# A minibinder against bacterial phosphoenolpyruvate synthase

The starting design was a 93-residue minibinder that lay with its second and third helices against its target, a sequence from bacterial phosphoenolpyruvate synthase.

Target sequence: MKLLLKGIPASVGKVSGKARVISLSKESNKLEFGEILVVKITDAQMFVDIMTKAKGLVTDLGGVTSHPAIVSRELGIPCVVATQKATNIIKTGMKIVVDGEKGEVYESD

Starting binder sequence: HEEEFLEYIFEAFEEKFREFREEARGLPPEEYEEAQVEAWEAMEEIRRAEVSRFREENGLEELPLSVQRQLAEIRAEFFDRMAEYVEELKAAQ

Computed backbone of the complex, before any changes:
């Protein structure tokens, strides 16, 4: 596995899956079951319904007390926030590993 | 208390997964995703309710970290098992 990004550990757990990069709220229905959601930031009202289908969450922005971090811990979703460049580096369909304990994101084969 | 809480959630998820497998076997392929989502939403409803009850009964603002880890493991396990089963159904077509 190759380290892609570091951020802030926001919700513990380690998961692998296909990434889904979503930039706009109108794209939220594109998240398929069990994909890892990759966004710049989440809005509580815009993304809450789709986060339950997410296997993991990676954000460019936010911190440990931000909305995506709090919701991820409530839902049990492994989450890394504040990666700065996840939406630029990760492409939809890429197989990634989210390590919510270490705050790291890897590319996997 | 934590062990009983986690065991209950795991057993409830197993039950919902069993029901999902029986239902999905009788469905056309275009309906697999809807059934998968419905089963998952039922599992998540159970988890949310039980987490809320556990936190309230124990006066907790957040779950203990060890419980968070085990819930994340259970969640990931059932994601994988459901996805794997759907792939098995598609391969059998």
């Amino acid at each position: 596995m190759k380290l892609l990004l570091k951020g802030i550990p926001a919700s513990v757990g380690k998961v692998s899956g296909k990434a889904r990069v979503i930039s706009l709220s109108k794209e939220s229905n594109k998240l398929e079951f069990g994909e890892i959601l990759v966004v710049k930031i989440t809005d509580a009202q815009m993304f809450v319904d789709i986060m339950t289908k997410a296997k993991g969450l990676v954000t460019d922005l936010g911190g440990v007390t931000s909305h995506p971090a709090i919701v991820s811990r409530e839902l049990g979703i492994p989450c890394v926030v504040a990666t700065q460049k996840a939406t630029n580096i990760i492409k939809t369909g890429m197989k990634i590993v989210v390590d919510g304990e270490k705050g790291e994101v890897y590319e996997s084969d | 208390h934590e062990e009983e809480f986690l065991e209950y959630i795991f057993e409830a998820f197993e039950e919902k997964f069993r029901e999902f497998r029986e239902e999905a076997r009788g469905l056309p392929p275009e309906e697999y995703e809807e059934a998968q989502v419905e089963a998952w939403e039922a599992m998540e409803e159970i988890r949310r309710a039980e987490v809320s009850r556990f936190r309230e009964e124990n006066g907790l603002e957040e779950l203990p970290l060890s419980v968070q880890r085990q819930l994340a493991e259970i969640r990931a396990e059932f994601f994988d098992r459901m996805a794997e089963y759907v792939e098995e159904l598609k391969a059998a077509q």

From helix 2 of the binder, Gln36 and Trp40 rested against the target's Phe33. Trp40 also hydrogen-bonded to the target backbone at Thr52, as Arg47 did at Glu74 and Leu75. In the binder's connecting loop, Glu62 formed a salt bridge with target Arg73.

From helix 3, Leu65 and Arg69 covered target Val12, while Arg75 lay against target Ile77 and hydrogen-bonded to the backbone of Thr52 and Ala54. The binder's Phe79 sat between the target's Phe33 loop and Lys55. Salt bridges joined binder Arg69 to target Glu101 and binder Asp80 to target Lys55.

All structures and changes in binding described here were predicted, not measured. Each design was made from, and compared with, the best one so far, called the parent.

## The Phe33 loop and the polar contacts

The first design, with tryptophan in place of Phe79 on helix 3, was far inferior by the score. Phenylalanine had fitted against target Phe33, Gly34, Lys53, Ala54 and Lys55, whereas the mutant could not be placed reliably on the target. The larger indole ring was probably too bulky for this space.

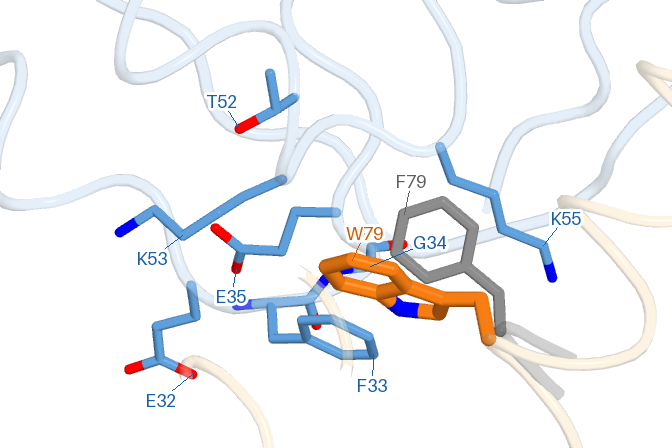
Tryptophan (orange) in place of Phe79 (gray), overlaid on the parent's pose, with target residues including Phe33, Lys53 and Lys55 in blue. Only one of the repeated predictions is pictured each time, with dashes for its possible hydrogen bonds; the discussion ignores those that don't recur across predictions.

Threonine in place of Arg69, also on helix 3, gave an inferior score. Arginine had lain along target Val12 and paired with Glu101, and without it the binding mode became uncertain. A short, neutral side chain presumably supplied neither the reach nor the charge for that pairing.

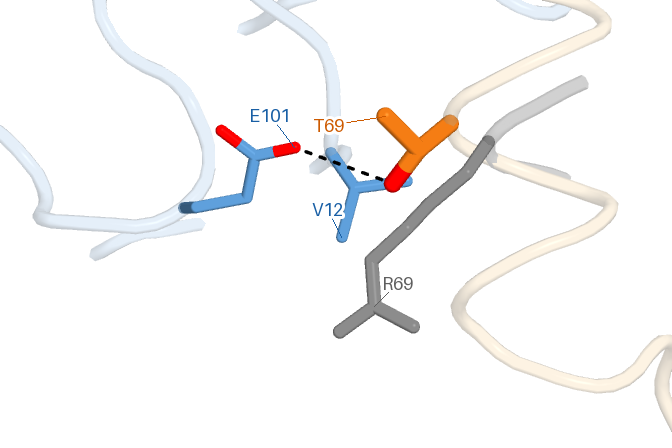
Threonine in place of Arg69, with target Val12 and Glu101.

With methionine in place of Arg47 on helix 2, the score was about level, and the parent was retained. Methionine still leaned on target Leu75 but gave up the hydrogen bonds to the Glu74 and Leu75 backbone. Binder Trp40 and Arg75 lost their bonds to target Thr52, while Trp40 and Glu41 settled against that residue and binder Arg48 against Leu75. The added packing may have offset the lost bonds.

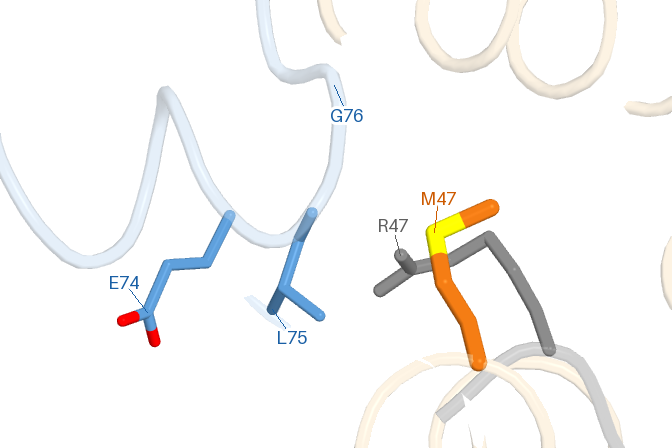
Methionine in place of Arg47, with target Glu74, Leu75 and Gly76.

Glutamine in place of Asp80 on helix 3 proved far inferior. Aspartate had formed the salt bridge to target Lys55, and the neutral amide left the design without a dependable position. This suggested that a negative charge here helped to locate the helix.

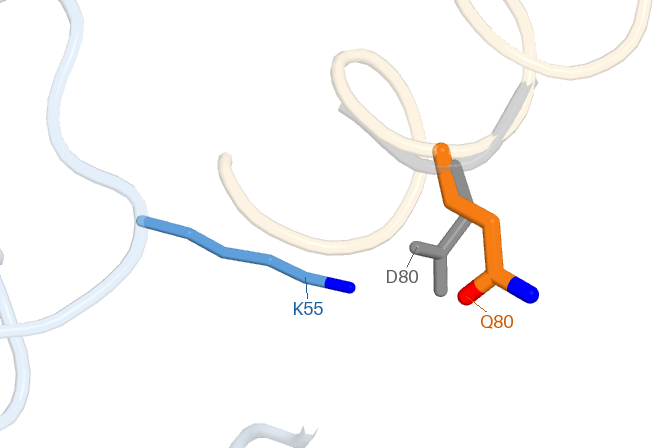
Glutamine in place of Asp80, overlaid on the parent's pose, with target Lys55.

Lysine in place of Arg47 was superior by the score, and this design became the parent. Lysine kept the hydrogen bond to the backbone of target Leu75, but not arginine's bond to Glu74 or its packing against Leu75. A positive group suits the exposed carbonyls at the end of a helix, but arginine offers one too, so the contacts did not explain the gain.

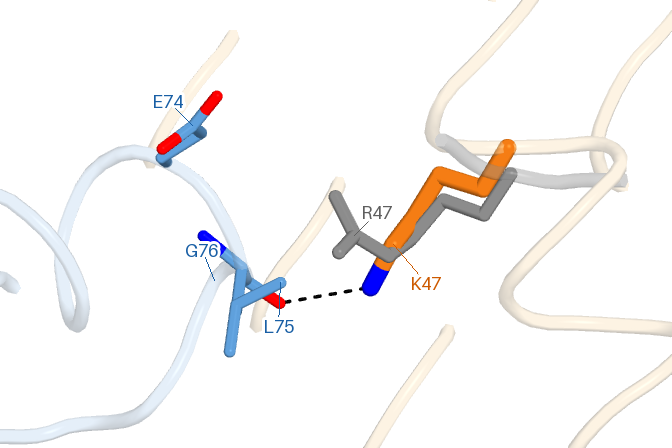
Lysine in place of Arg47, with target Glu74, Leu75 and Gly76.

On the new parent, phenylalanine in place of Arg69 was far inferior. An aromatic ring could not reproduce the salt bridge to target Glu101, and no trustworthy arrangement of the complex emerged. Hydrophobic bulk near target Val12 was apparently no substitute for charge.

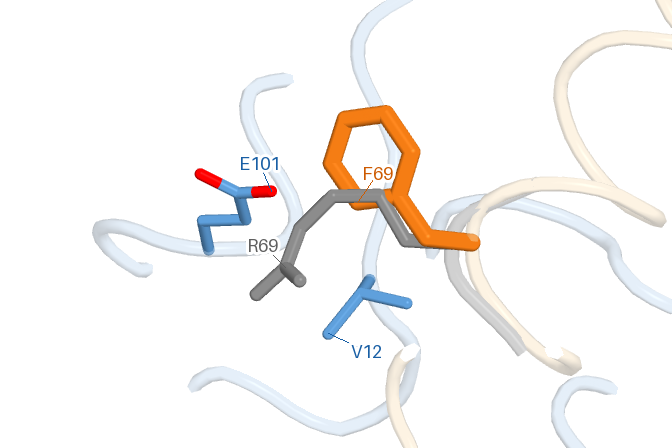
Phenylalanine in place of Arg69, with target Val12 and Glu101.

The design with glutamate in place of Arg69 was also far inferior by the score. Glutamate rested against target Val12, and binder Phe79 gained contact with target Lys53, but a negative charge now stood close to target Glu101. Attraction had probably become repulsion. Together with threonine and phenylalanine, this mutation pointed to a need for positive charge at position 69.

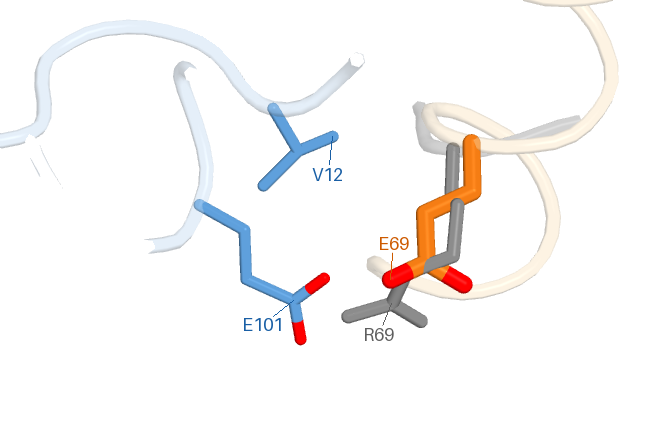
Glutamate in place of Arg69, with target Val12 and Glu101.

## The central face, from Phe33 to Ile77

The next design combined leucine in place of both Gln36 and Trp40, histidine in place of Arg48, and phenylalanine in place of Ala76. It was far inferior by the score, and its placement was unresolved. In the parent, Gln36 and Trp40 had met target Phe33, and Trp40 had donated a hydrogen bond that leucine cannot. Arg48 and Ala76 had only grazed target Leu75 and Val15, respectively. Lost contacts on helix 2 or crowding by the new ring on helix 3 could have been responsible, but no mutation could be singled out.

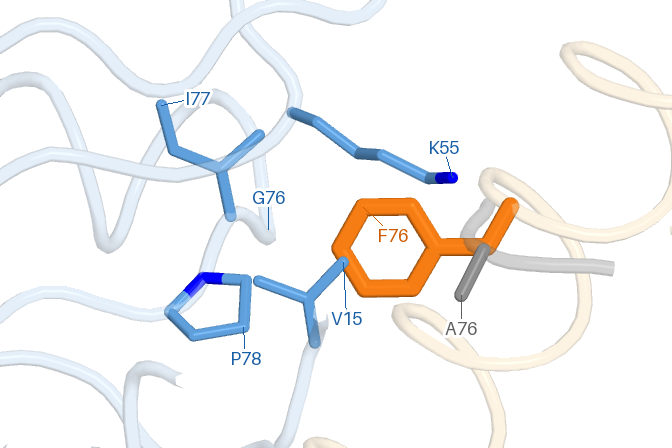
Phenylalanine in place of Ala76, with target Val15, Lys55, Gly76, Ile77 and Pro78.

Aspartate in place of Trp40, isoleucine in place of Ala72, glutamate in place of Arg75 and arginine in place of Phe79 together gave a far inferior design. It had no convincing position on the target. Charged groups had replaced the rings against target Phe33, and glutamate could not donate arginine's hydrogen bonds to the target backbone at Thr52 and Ala54. Isoleucine added bulk where alanine had just brushed target Val12, Gly13 and Gly76. Any of these changes might have contributed.

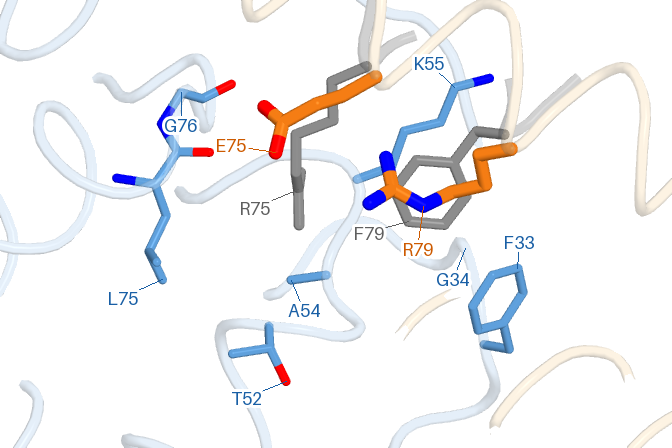
Glutamate in place of Arg75 and arginine in place of Phe79, overlaid on the parent's pose, with target residues including Phe33, Thr52, Ala54 and Lys55.

Isoleucine in place of Phe79 was superior by the score and was carried forward. It kept contact with target Phe33 and Lys55 while releasing Gly34 and Ala54, and the binder's Met82 now reached Phe33 as well. Read alongside the tryptophan design, this suggested that a compact hydrophobic side chain let helix 3 settle more comfortably against the loop.

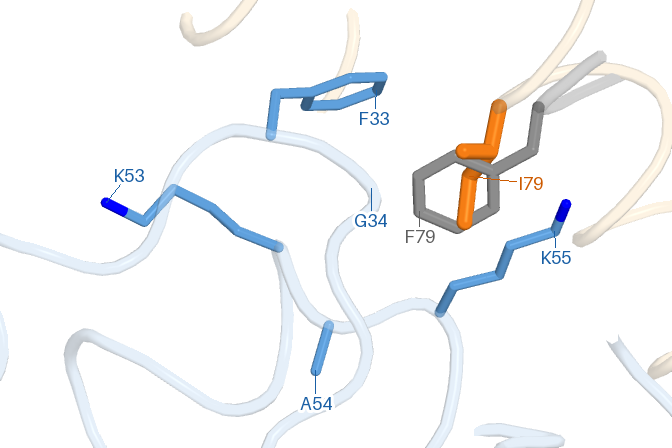
Isoleucine in place of Phe79, with target Phe33, Gly34, Lys53, Ala54 and Lys55.

A design with phenylalanine in place of Lys47, lysine in place of Leu65, and glutamine in place of both Arg69 and Met82 was far inferior. Phe47 lay against target Leu75 without hydrogen-bonding to it, Lys65 hardly reached target Val12, and Gln69 lost the salt bridge to target Glu101. Gln82 still met target Phe33. At target Thr52, hydrogen bonds from Trp40 and Arg75 gave way to packing by Trp40 and Glu41. The earlier single mutations made the loss of Arg69 a likely cause, though perhaps not the only one.

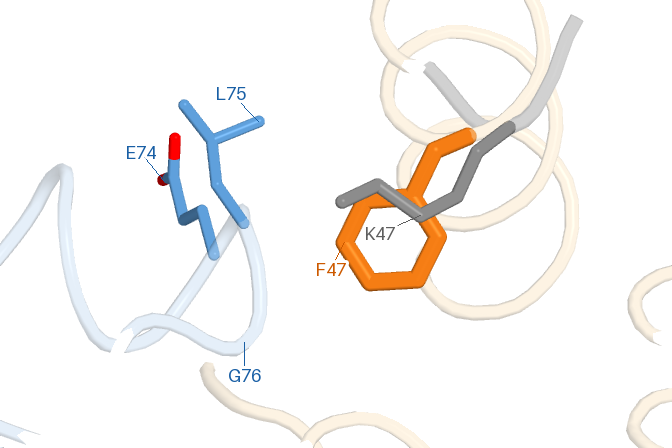
Phenylalanine in place of Lys47, with target Glu74, Leu75 and Gly76.

## Helix 2 and the target surface around Thr52

Glutamine in place of Trp40, paired with lysine in place of Val51, produced a superior score and a new parent. Gln40 rested on target Thr52, giving up tryptophan's backbone hydrogen bond and its contact with Phe33. Farther along helix 2, where valine had made no lasting contact, Lys51 hydrogen-bonded to the backbone of target Glu74.

The surroundings shifted too. The binder's Glu33 met the target's Phe33 and formed a salt bridge with its Lys53, and binder Val37 reached target Thr52. Binder Glu62 lost its bridge to target Arg73, and binder Arg75 its bond to Thr52. Removing the indole may have let helix 2 approach more closely, or lysine may have secured its far end, but the effects could not be separated.

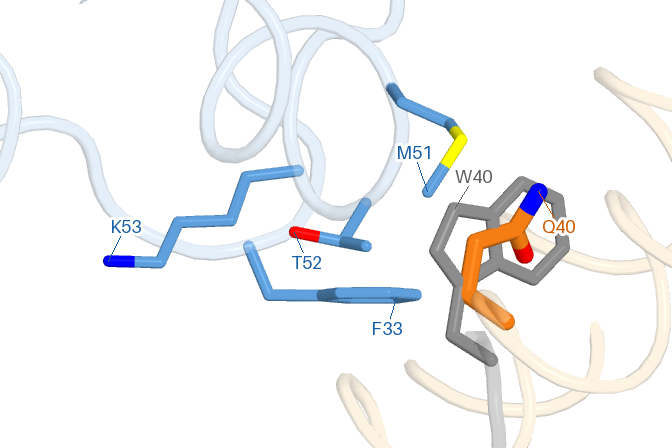
Glutamine in place of Trp40, with target Phe33, Met51, Thr52 and Lys53.

Serine in place of both Gln36 and Ala72, phenylalanine in place of Gln40, and glutamate in place of Asp80 made a design that was inferior by the score. Ser36 and Phe40 maintained the contacts with target Phe33 and Thr52, respectively, and Ser72 added a hydrogen bond to the backbone of target Gly76. Glu80 preserved the salt bridge to target Lys55 but no longer lay closely against it. These modest differences did not clearly account for the result, and an added hydrogen bond was evidently no guarantee of improvement.

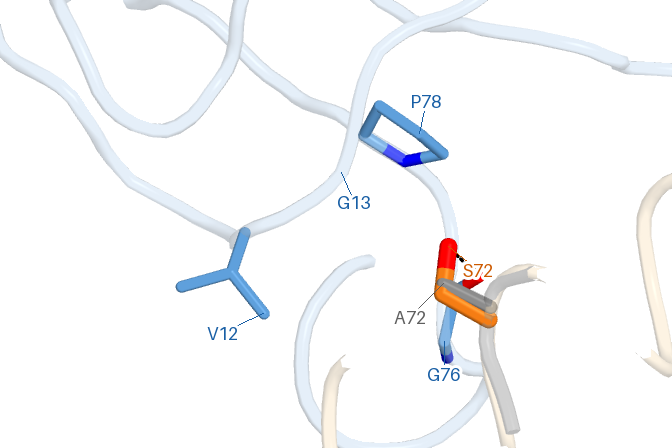
Serine in place of Ala72, with target Val12, Gly13, Gly76 and Pro78.

Another design carried alanine in place of Leu27, glutamate in place of Val37, leucine in place of Gln40 and glutamine in place of Glu41. It was superior by the score, and all four mutations were kept. Glu37 gave up valine's contact with target Phe33, stayed against Thr52, and took over the salt bridge to Lys53 from binder Glu33. Leu40 spanned target Phe33 and Thr52, and Gln41 extended its contact from Thr52 to target Met51. Binder position 27, in a loop, had no persistent contact before or after.

Hydrophobic cover flanked by a charge pair plausibly suited this patch, although no single mutation could be credited. Leu40 had also appeared in a far inferior design, a reminder that a combination's outcome says little about each member.

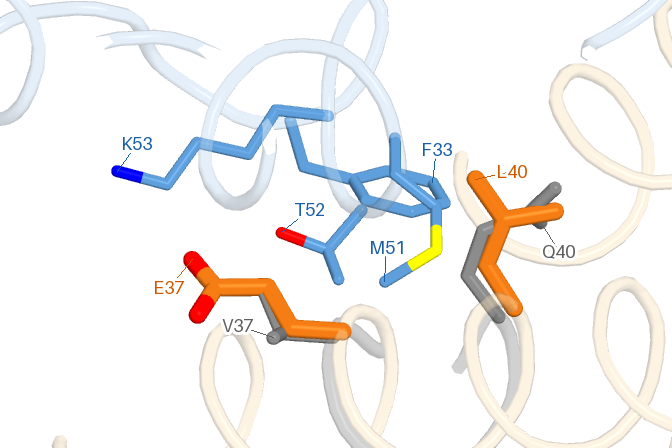
Glutamate in place of Val37 and leucine in place of Gln40, with target Phe33, Met51, Thr52 and Lys53.

Aspartate in place of the binder's Glu33 left the score essentially unchanged, and the parent stood. Glutamate had touched the target's Phe33 and hydrogen-bonded to its backbone, whereas the shorter aspartate made no sustained contact. Those interactions therefore seemed to add little to predicted binding.

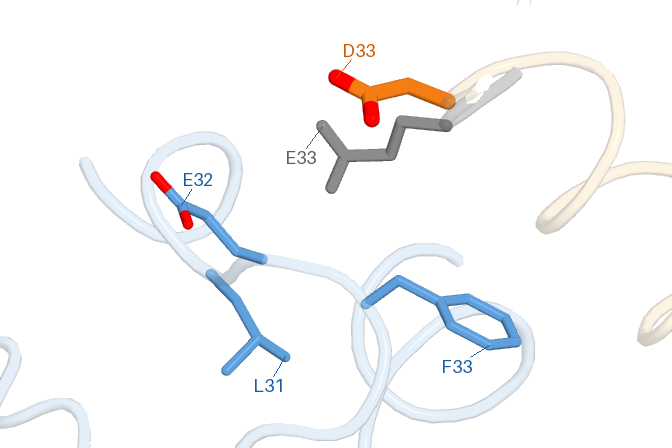
Aspartate in place of binder Glu33, with target Leu31, Glu32 and Phe33.

Isoleucine in place of Gln36, a turn along helix 2, was far inferior by the score. Both side chains lay against target Phe33, and the only contact lost was binder Glu33's hydrogen bond to that residue's backbone. Since this bond had just appeared dispensable, the contacts did not explain so large a decline. A β-branched side chain may have fitted less well in the helix or against the ring.

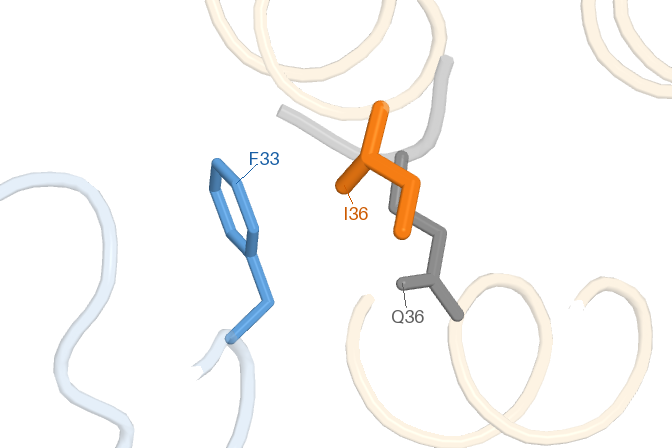
Isoleucine in place of Gln36, with target Phe33.

## The interface as a whole

The best design was the parent that had acquired Ala27, Glu37, Leu40 and Gln41 on top of Lys47, Ile79 and Lys51. It was far superior to the starting design by the score, and its interface was predicted with confidence.

Final binder sequence: HEEEFLEYIFEAFEEKFREFREEARGAPPEEYEEAQEEALQAMEEIKRAEKSRFREENGLEELPLSVQRQLAEIRAEFIDRMAEYVEELKAAQ

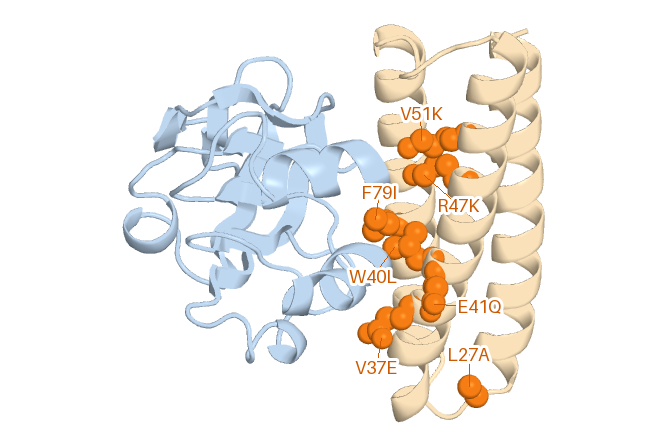
The final complex, with the target in pale blue, the binder in pale orange and side chains that differ from the start as orange spheres.

The predictions favored a binder that surrounded the target's Phe33 with medium-sized hydrophobic side chains (Leu40, Ile79 and Met82), together with glutamine at position 36. They also favored complementary charges around that patch, most clearly Arg69 opposite target Glu101 and Asp80 opposite target Lys55. Long, positive side chains at binder positions 47, 51 and 75 supplied hydrogen bonds to the target backbone, with lysine preferred to arginine at 47. Glu37 opposite target Lys53, Leu40, Gln41 and Lys51 were supported only in combination, and Arg75 was never changed alone.

By the same predictions, the changes to avoid were a neutral or negative residue at binder position 69, loss of the negative charge at 80, an oversized ring at 79, and isoleucine at 36.